Nanobody substitutions against a Neomicrococcus VOC domain-containing protein

A serine, held on a helix with a phenylalanine on either side, marked the site addressed on this VOC domain-containing protein from Neomicrococcus. The binder was a 112-residue nanobody (VHH). Structures and binding outcomes all came from computation, with nothing measured experimentally.

Target sequence: MDRMIFVNLPRRDAAATDAFYAALGFEKNEMFSHENATSWKLSEQILVMSLNEDFYNSFLVNGDKASFGEGTKQMLNAISAESEAEVDQFVANATANGGAIYRPAKADAPGMYSAAIVDPDGHVWEIVYMDMSAWAEGNEAQ

Starting nanobody: EVQLVESGGGLVQAGGSLRLSCVASGIIIGDYVMAWYRQPPGNERDWVATINRGVLFYADSVKGRFTVSRDNAKNTLYLQMNSLEPEDTATYYCWDWFLNIWGQGTLVTVSS

Predicted structure:
Amino acid sequence: MDRMIFVNLPRRDAAATDAFYAALGFEKNEMFSHENATSWKLSEQILVMSLNEDFYNSFLVNGDKASFGEGTKQMLNAISAESEAEVDQFVANATANGGAIYRPAKADAPGMYSAAIVDPDGHVWEIVYMDMSAWAEGNEAQ
Amino acid sequence: EVQLVESGGGLVQAGGSLRLSCVASGIIIGDYVMAWYRQPPGNERDWVATINRGVLFYADSVKGRFTVSRDNAKNTLYLQMNSLEPEDTATYYCWDWFLNIWGQGTLVTVSS
């Protein structure tokens, strides 16, 4: 069974958040987008749903409310990149369009290059390039 | 087999009313998100209304005229459409968020 995932993120300002994700190159899924929600397709199985706060809260019970990550982060979302250049471009697009650097781009391990940004609503996105052949060659040299 | 089946569409004069039903089979609908969408002739499918745990959301174009509700005992989602206008002419679909399934649709035609 091929399951889908819907990553639901609350937003404070629909126009600002939409501009941010469009600038990052996320593909808008028009059919599931409306006044209360914008749907971004990362793949056929992976959707990011940017939800107005009251709509997001309608999914919650027990008096729980949307969080915008002030002082605490409950979730670290990560996506893959095909190159170091893609990682750098993702960070540049984020910082030019209402986001900020959370962790600067750097090489953390053999064949790994990653960065993290925060979106306008305080949600973290990590982007990771991993060259599996460099990783495998490093392990064999041991 | 899980299915959603819409009914209650038809021809109605402007200013009239219709109630659409969406009956679920093969699953018991819960309190999760269900929605109505519509596809006007020659156009894309547009969001109409959502119900989630009794909280209701409506497109601006239908607010005040349409009411979404559900009856869990009958396993049915409803759309009450009042003060119908010719621009409400469309095929109406119900959608279940949890299962990501659609019904086959019911046609509503509003004549002027």

Residues are numbered sequentially along each chain, not by an antibody scheme. In the starting model, binder N52 in CDR2 hydrogen-bonded to that serine, target S58. Along the same helix, binder F57 lay against target D54, F55 and S58, binder T50 and V55 met target F55 and S58 respectively, and binder V33 met target F59. Binder R53 reached target V61 just beyond it. A target loop spanning M31 to E35 was covered by binder W95 of CDR3 and framework residues R45, W47, D60 and W102. All substitutions were in the binder, and each candidate was built from and compared with the running best.

1. The first candidate combined V33→H, F57→S, A59→H and W97→F, and was a poorer predicted binder than the start. It could not be placed reliably on the target. Binder V33 had rested on target F59, while binder A59 and W97 had only grazed target E35 and N8. Serine could hardly replace the broad contact of binder F57 with the helix, a plausible cause, although the substitutions were not separated.

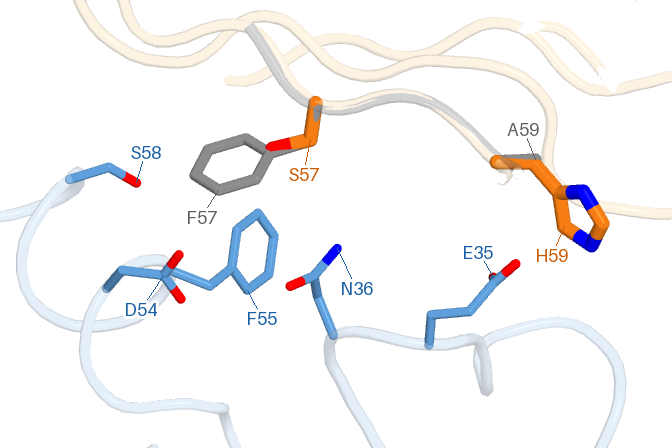
F57→S and A59→H, laid onto the earlier pose near target E35, N36, D54, F55 and S58, with old side chains gray, new ones orange and target residues blue. These views use one predicted model apiece and draw its polar contacts as dashes; some don't hold up in repeat predictions, and the text doesn't count them.

2. N52→G, R53→M, F57→V and N100→T together were disfavored by the calculation, and no dependable pose emerged. Glycine removed the side chain that had hydrogen-bonded to target S58, valine offered the helix less surface than phenylalanine, and methionine replaced the arginine beside target V61. Binder N100 had only skimmed target M4 and F32. Any of these changes could have contributed.

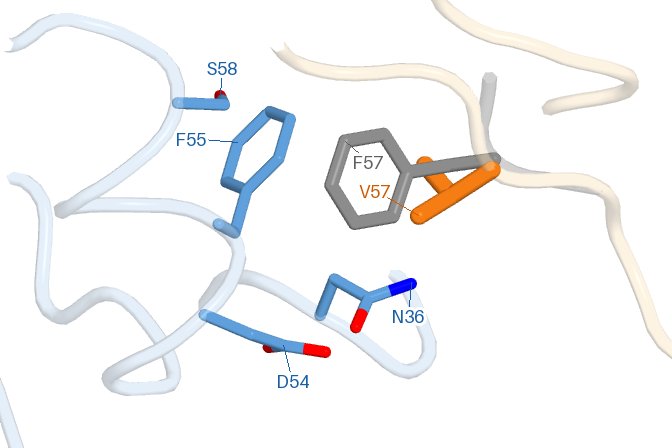
F57→V, laid onto the earlier pose near target N36, D54, F55 and S58.

3. N100→M alone made the nanobody more likely to bind, by the model. Where the CDR3 asparagine had brushed target M4 and F32, methionine settled against F6 on a target strand. A flexible, nonpolar side chain probably suited this hydrophobic patch better than a short amide, even though binder R45 lost its contact with target M31. This candidate became the running best.

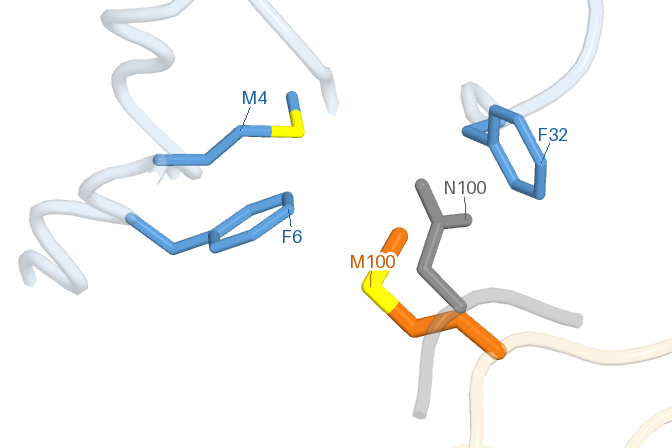
N100→M with target M4, F6 and F32.

4. With A59→Y, the candidate was a much poorer predicted binder and had no trustworthy pose. The alanine, at the end of CDR2, had made only marginal contact with target E35, so little direct interaction was at stake. A rigid aromatic ring may have fitted badly beside that part of the target loop.

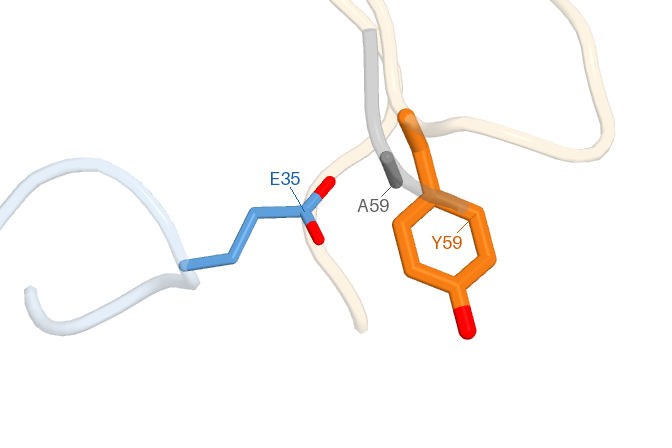
A59→Y with target E35.

5. The pairing of N52→D and M100→Q was strongly disfavored by the calculation, which found no reliable arrangement for the complex. Aspartate keeps the shape of asparagine but cannot donate a side-chain hydrogen bond, as the backbone carbonyl of target S58 would require. Glutamine put a polar amide where methionine had met target F6. Either could have accounted for the decline.

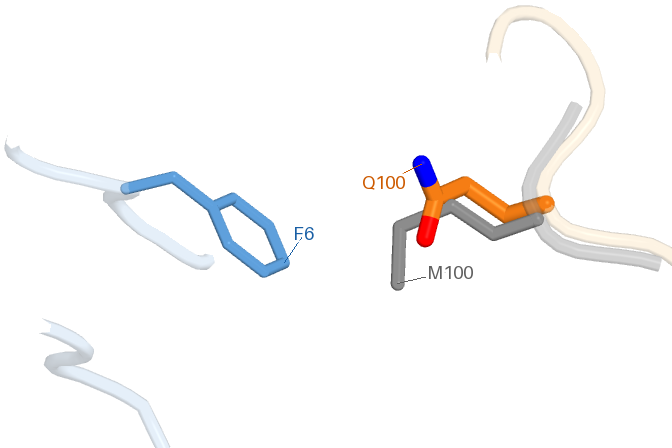
M100→Q, laid onto the earlier pose near target F6.

6. N52→Y with R53→K left the nanobody far less likely to bind, by the model, and its placement was uncertain. Tyrosine was probably too large to reproduce the close hydrogen bonding of asparagine to target S58. Lysine kept the positive charge next to target V61 but lacked arginine's flat guanidinium group, so it may have shared responsibility.

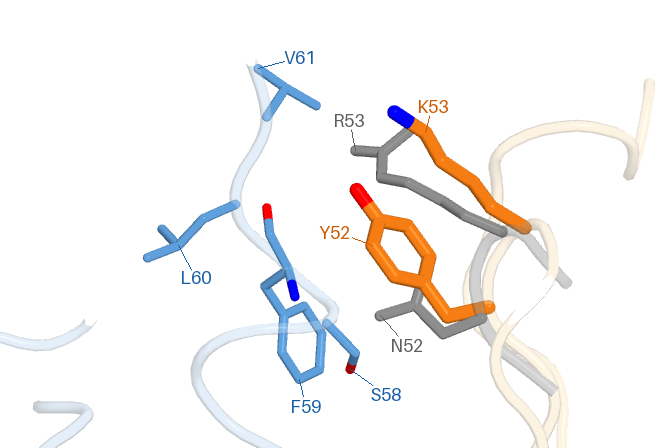
N52→Y and R53→K, laid onto the earlier pose near target S58, F59, L60 and V61.

7. V55→S and W97→Y gave a better predicted binder. Serine in CDR2 retained only a light touch on target S58, against which valine had packed. In CDR3, tryptophan had no consistent partner in the running best, whereas tyrosine just reached target H34 and F55. The smaller ring may have fitted more easily, but such faint contacts did not clearly explain the gain. Both substitutions were carried forward.

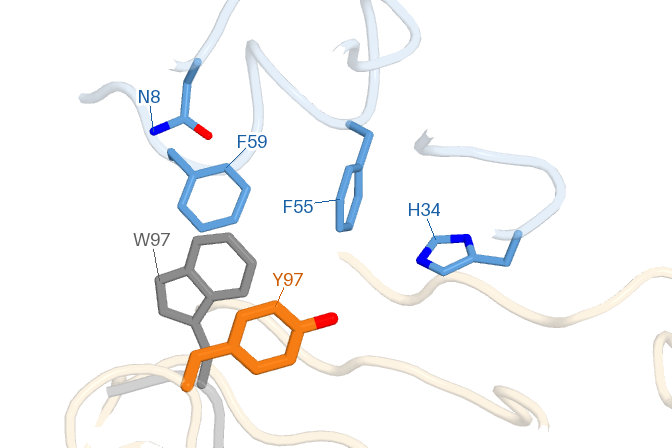
W97→Y with target N8, H34, F55 and F59.

8. The reversion M100→N was disfavored by the calculation. Methionine had by then been lying against both target M4 and F6, and asparagine gave these up for a glancing contact with target F32. Binder Y97 gained contact with target F59, but this did not compensate. The result supported the inference from candidate 3 that nonpolar packing at this position was useful.

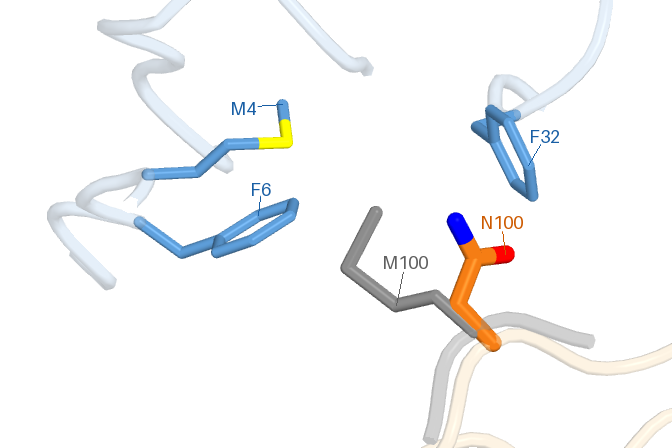
M100→N with target M4, F6 and F32.

9. A candidate carrying V33→M and A59→V was less likely to bind, by the model. The CDR1 methionine kept valine's contact with target F59 and extended to target F55, while the new valine at binder position 59 grazed target E35 as alanine had. The contacts did not explain the outcome, and reaching more of the target was evidently no guarantee of a better prediction.

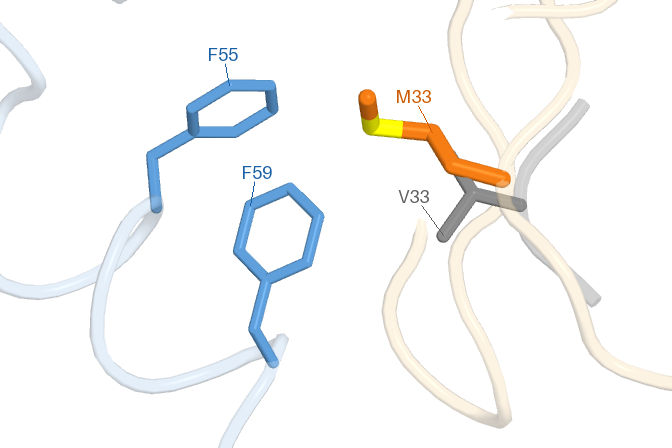
V33→M with target F55 and F59.

10. Y32→S, R53→N, S55→F and Y97→R produced a much poorer predicted binder with no well-defined pose. Binder R53 had lain against target V61 and hydrogen-bonded to the backbone of target S58, and the shorter asparagine may have managed neither. The candidate also placed a bulky ring beside target S58 and a charge near target H34 and F55. Binder Y32 had made no regular contact. No single cause could be assigned.

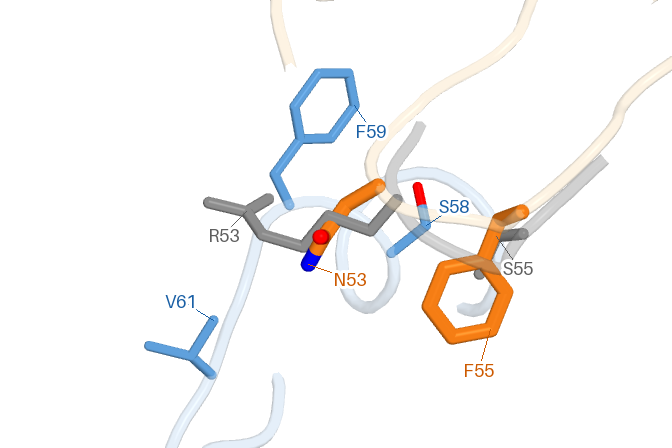
R53→N and S55→F with target S58, F59 and V61.

11. The calculation favored A59→R combined with F98→N, and both entered the running best. Arginine, like alanine, only brushed target E35, and binder position 98 stayed clear of the target. Long-range attraction to the glutamate, or removal of an unused hydrophobic side chain, might have helped, but the contacts showed no clear reason. Acceptance of arginine suggested that the trouble with tyrosine in candidate 4 had been shape or rigidity more than size.

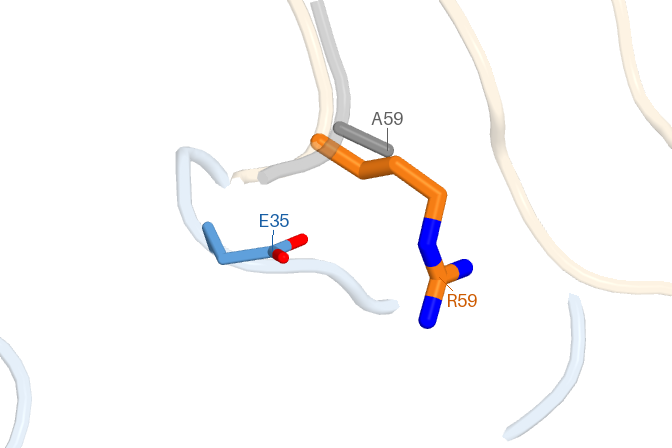
A59→R with target E35.

12. V33→Q, M34→L, N52→T and G54→D together yielded a better predicted binder. Threonine gave up the hydrogen bond to the side chain of target S58, but kept the one to its backbone and still lay against target S58 and F59. Glutamine preserved valine's contact with target F59, which binder Y97 now also met. Binder positions 34 and 54 remained off the interface. Closer enclosure of target F59 was a possible explanation, though no substitution could be credited alone. All four were retained.

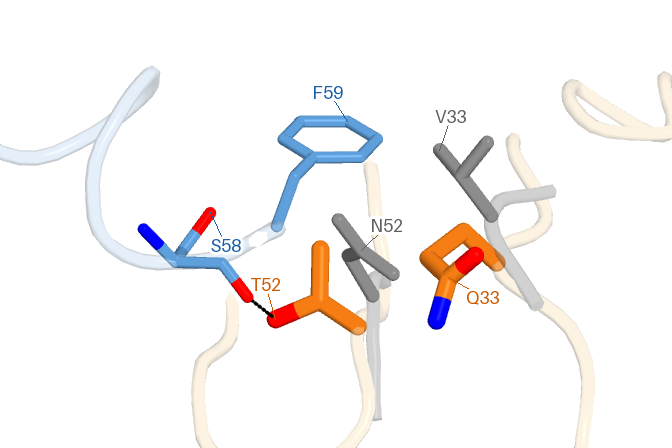
N52→T and V33→Q with target S58 and F59.

13. After T52→Q and R53→Y, the nanobody was far less likely to bind, by the model, and could not be positioned with confidence. Glutamine can donate a hydrogen bond, but was perhaps too long for the place that threonine and asparagine had filled beside target S58. Tyrosine simultaneously displaced the arginine at target V61, leaving the two effects unresolved.

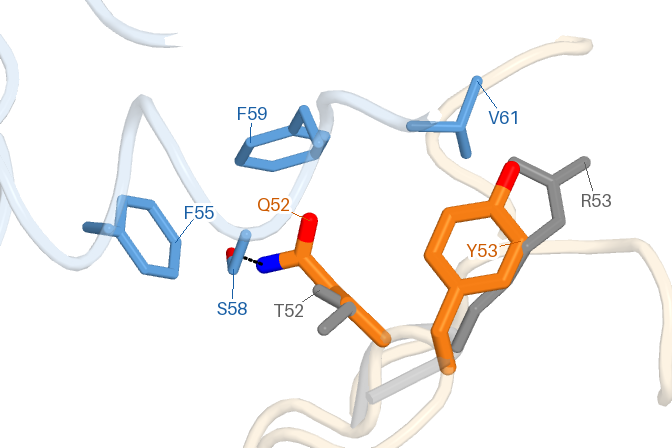
T52→Q and R53→Y with target F55, S58, F59 and V61.

14. S55→A and Y97→M made a poorer predicted binder. Alanine skimmed target S58 much as serine had, but methionine lost the tyrosine's contact with target F59 and found no lasting replacement. Binder M100 picked up contact with target M4 without rescuing the candidate. Loss of the ring-to-ring contact was the likelier cause, although it was not tested alone.

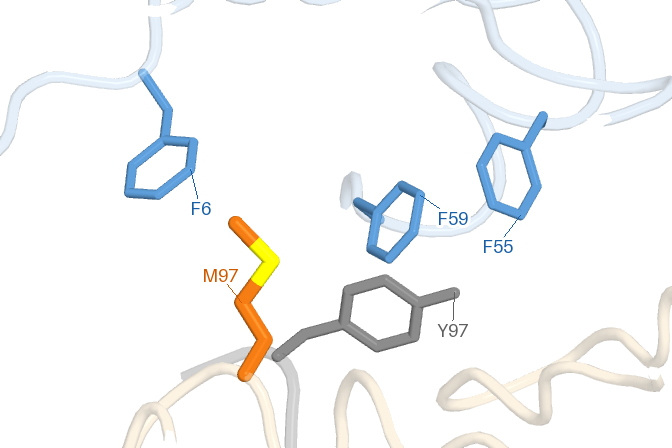
Y97→M with target F6, F55 and F59.

15. F57→H by itself was disfavored by the calculation. Histidine stayed against target F55 and formed a hydrogen bond to target S58, but lost phenylalanine's packing with target D54 and S58. Binder D60 also ceased to lie against target E35. Broad nonpolar coverage of the helix appeared to be worth more here than an added hydrogen bond.

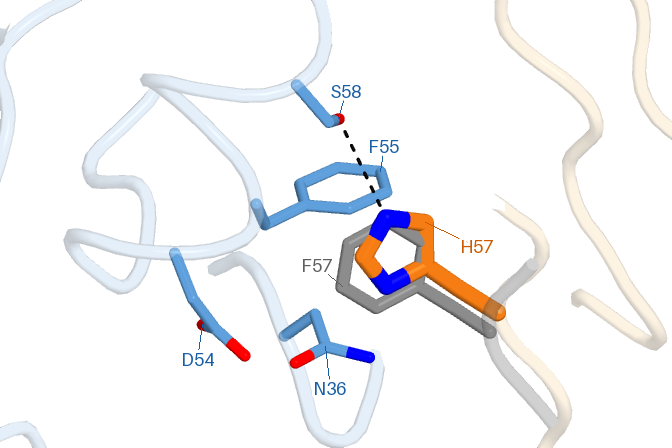
F57→H with target N36, D54, F55 and S58.

Candidate 12 was the best overall, carrying V33→Q, M34→L, N52→T, G54→D, V55→S, A59→R, W97→Y, F98→N and N100→M. It was a much better predicted binder than the start, although its modelled interface was only moderately confident.

Final nanobody: EVQLVESGGGLVQAGGSLRLSCVASGIIIGDYQLAWYRQPPGNERDWVATITRDSLFYRDSVKGRFTVSRDNAKNTLYLQMNSLEPEDTATYYCWDYNLMIWGQGTLVTVSS

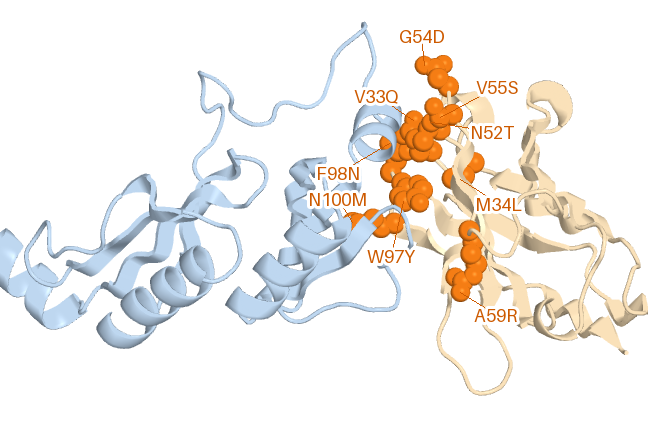
The whole final complex, with the target pale blue, the binder pale orange and side chains that differ from the start shown as orange spheres.

The predictions favored a binder that covered the target's aromatic residues while hydrogen-bonding to the backbone of target S58. The clearest preferences, from single substitutions, were for a large nonpolar ring at binder position 57, across target D54, F55 and S58, and a flexible hydrophobic side chain at position 100, against target F6. Combined substitutions pointed less firmly to a compact hydrogen-bond donor, threonine or asparagine, at binder position 52, arginine at 53 beside target V61, and tyrosine at 97, joining binder Q33 around target F59. Binder R45, W47, W95 and W102 covered target M31, F32 and H34, binder T50 met target F55, and the backbone of binder D60 hydrogen-bonded to target E35 despite their like charges; none of these was varied.

The calculation argued against smaller or more polar residues at binder position 57, polar residues at 100 and tyrosine at 59. It also disfavored every candidate that replaced binder R53 or put glycine, aspartate, glutamine or tyrosine at position 52, although those substitutions were never examined singly.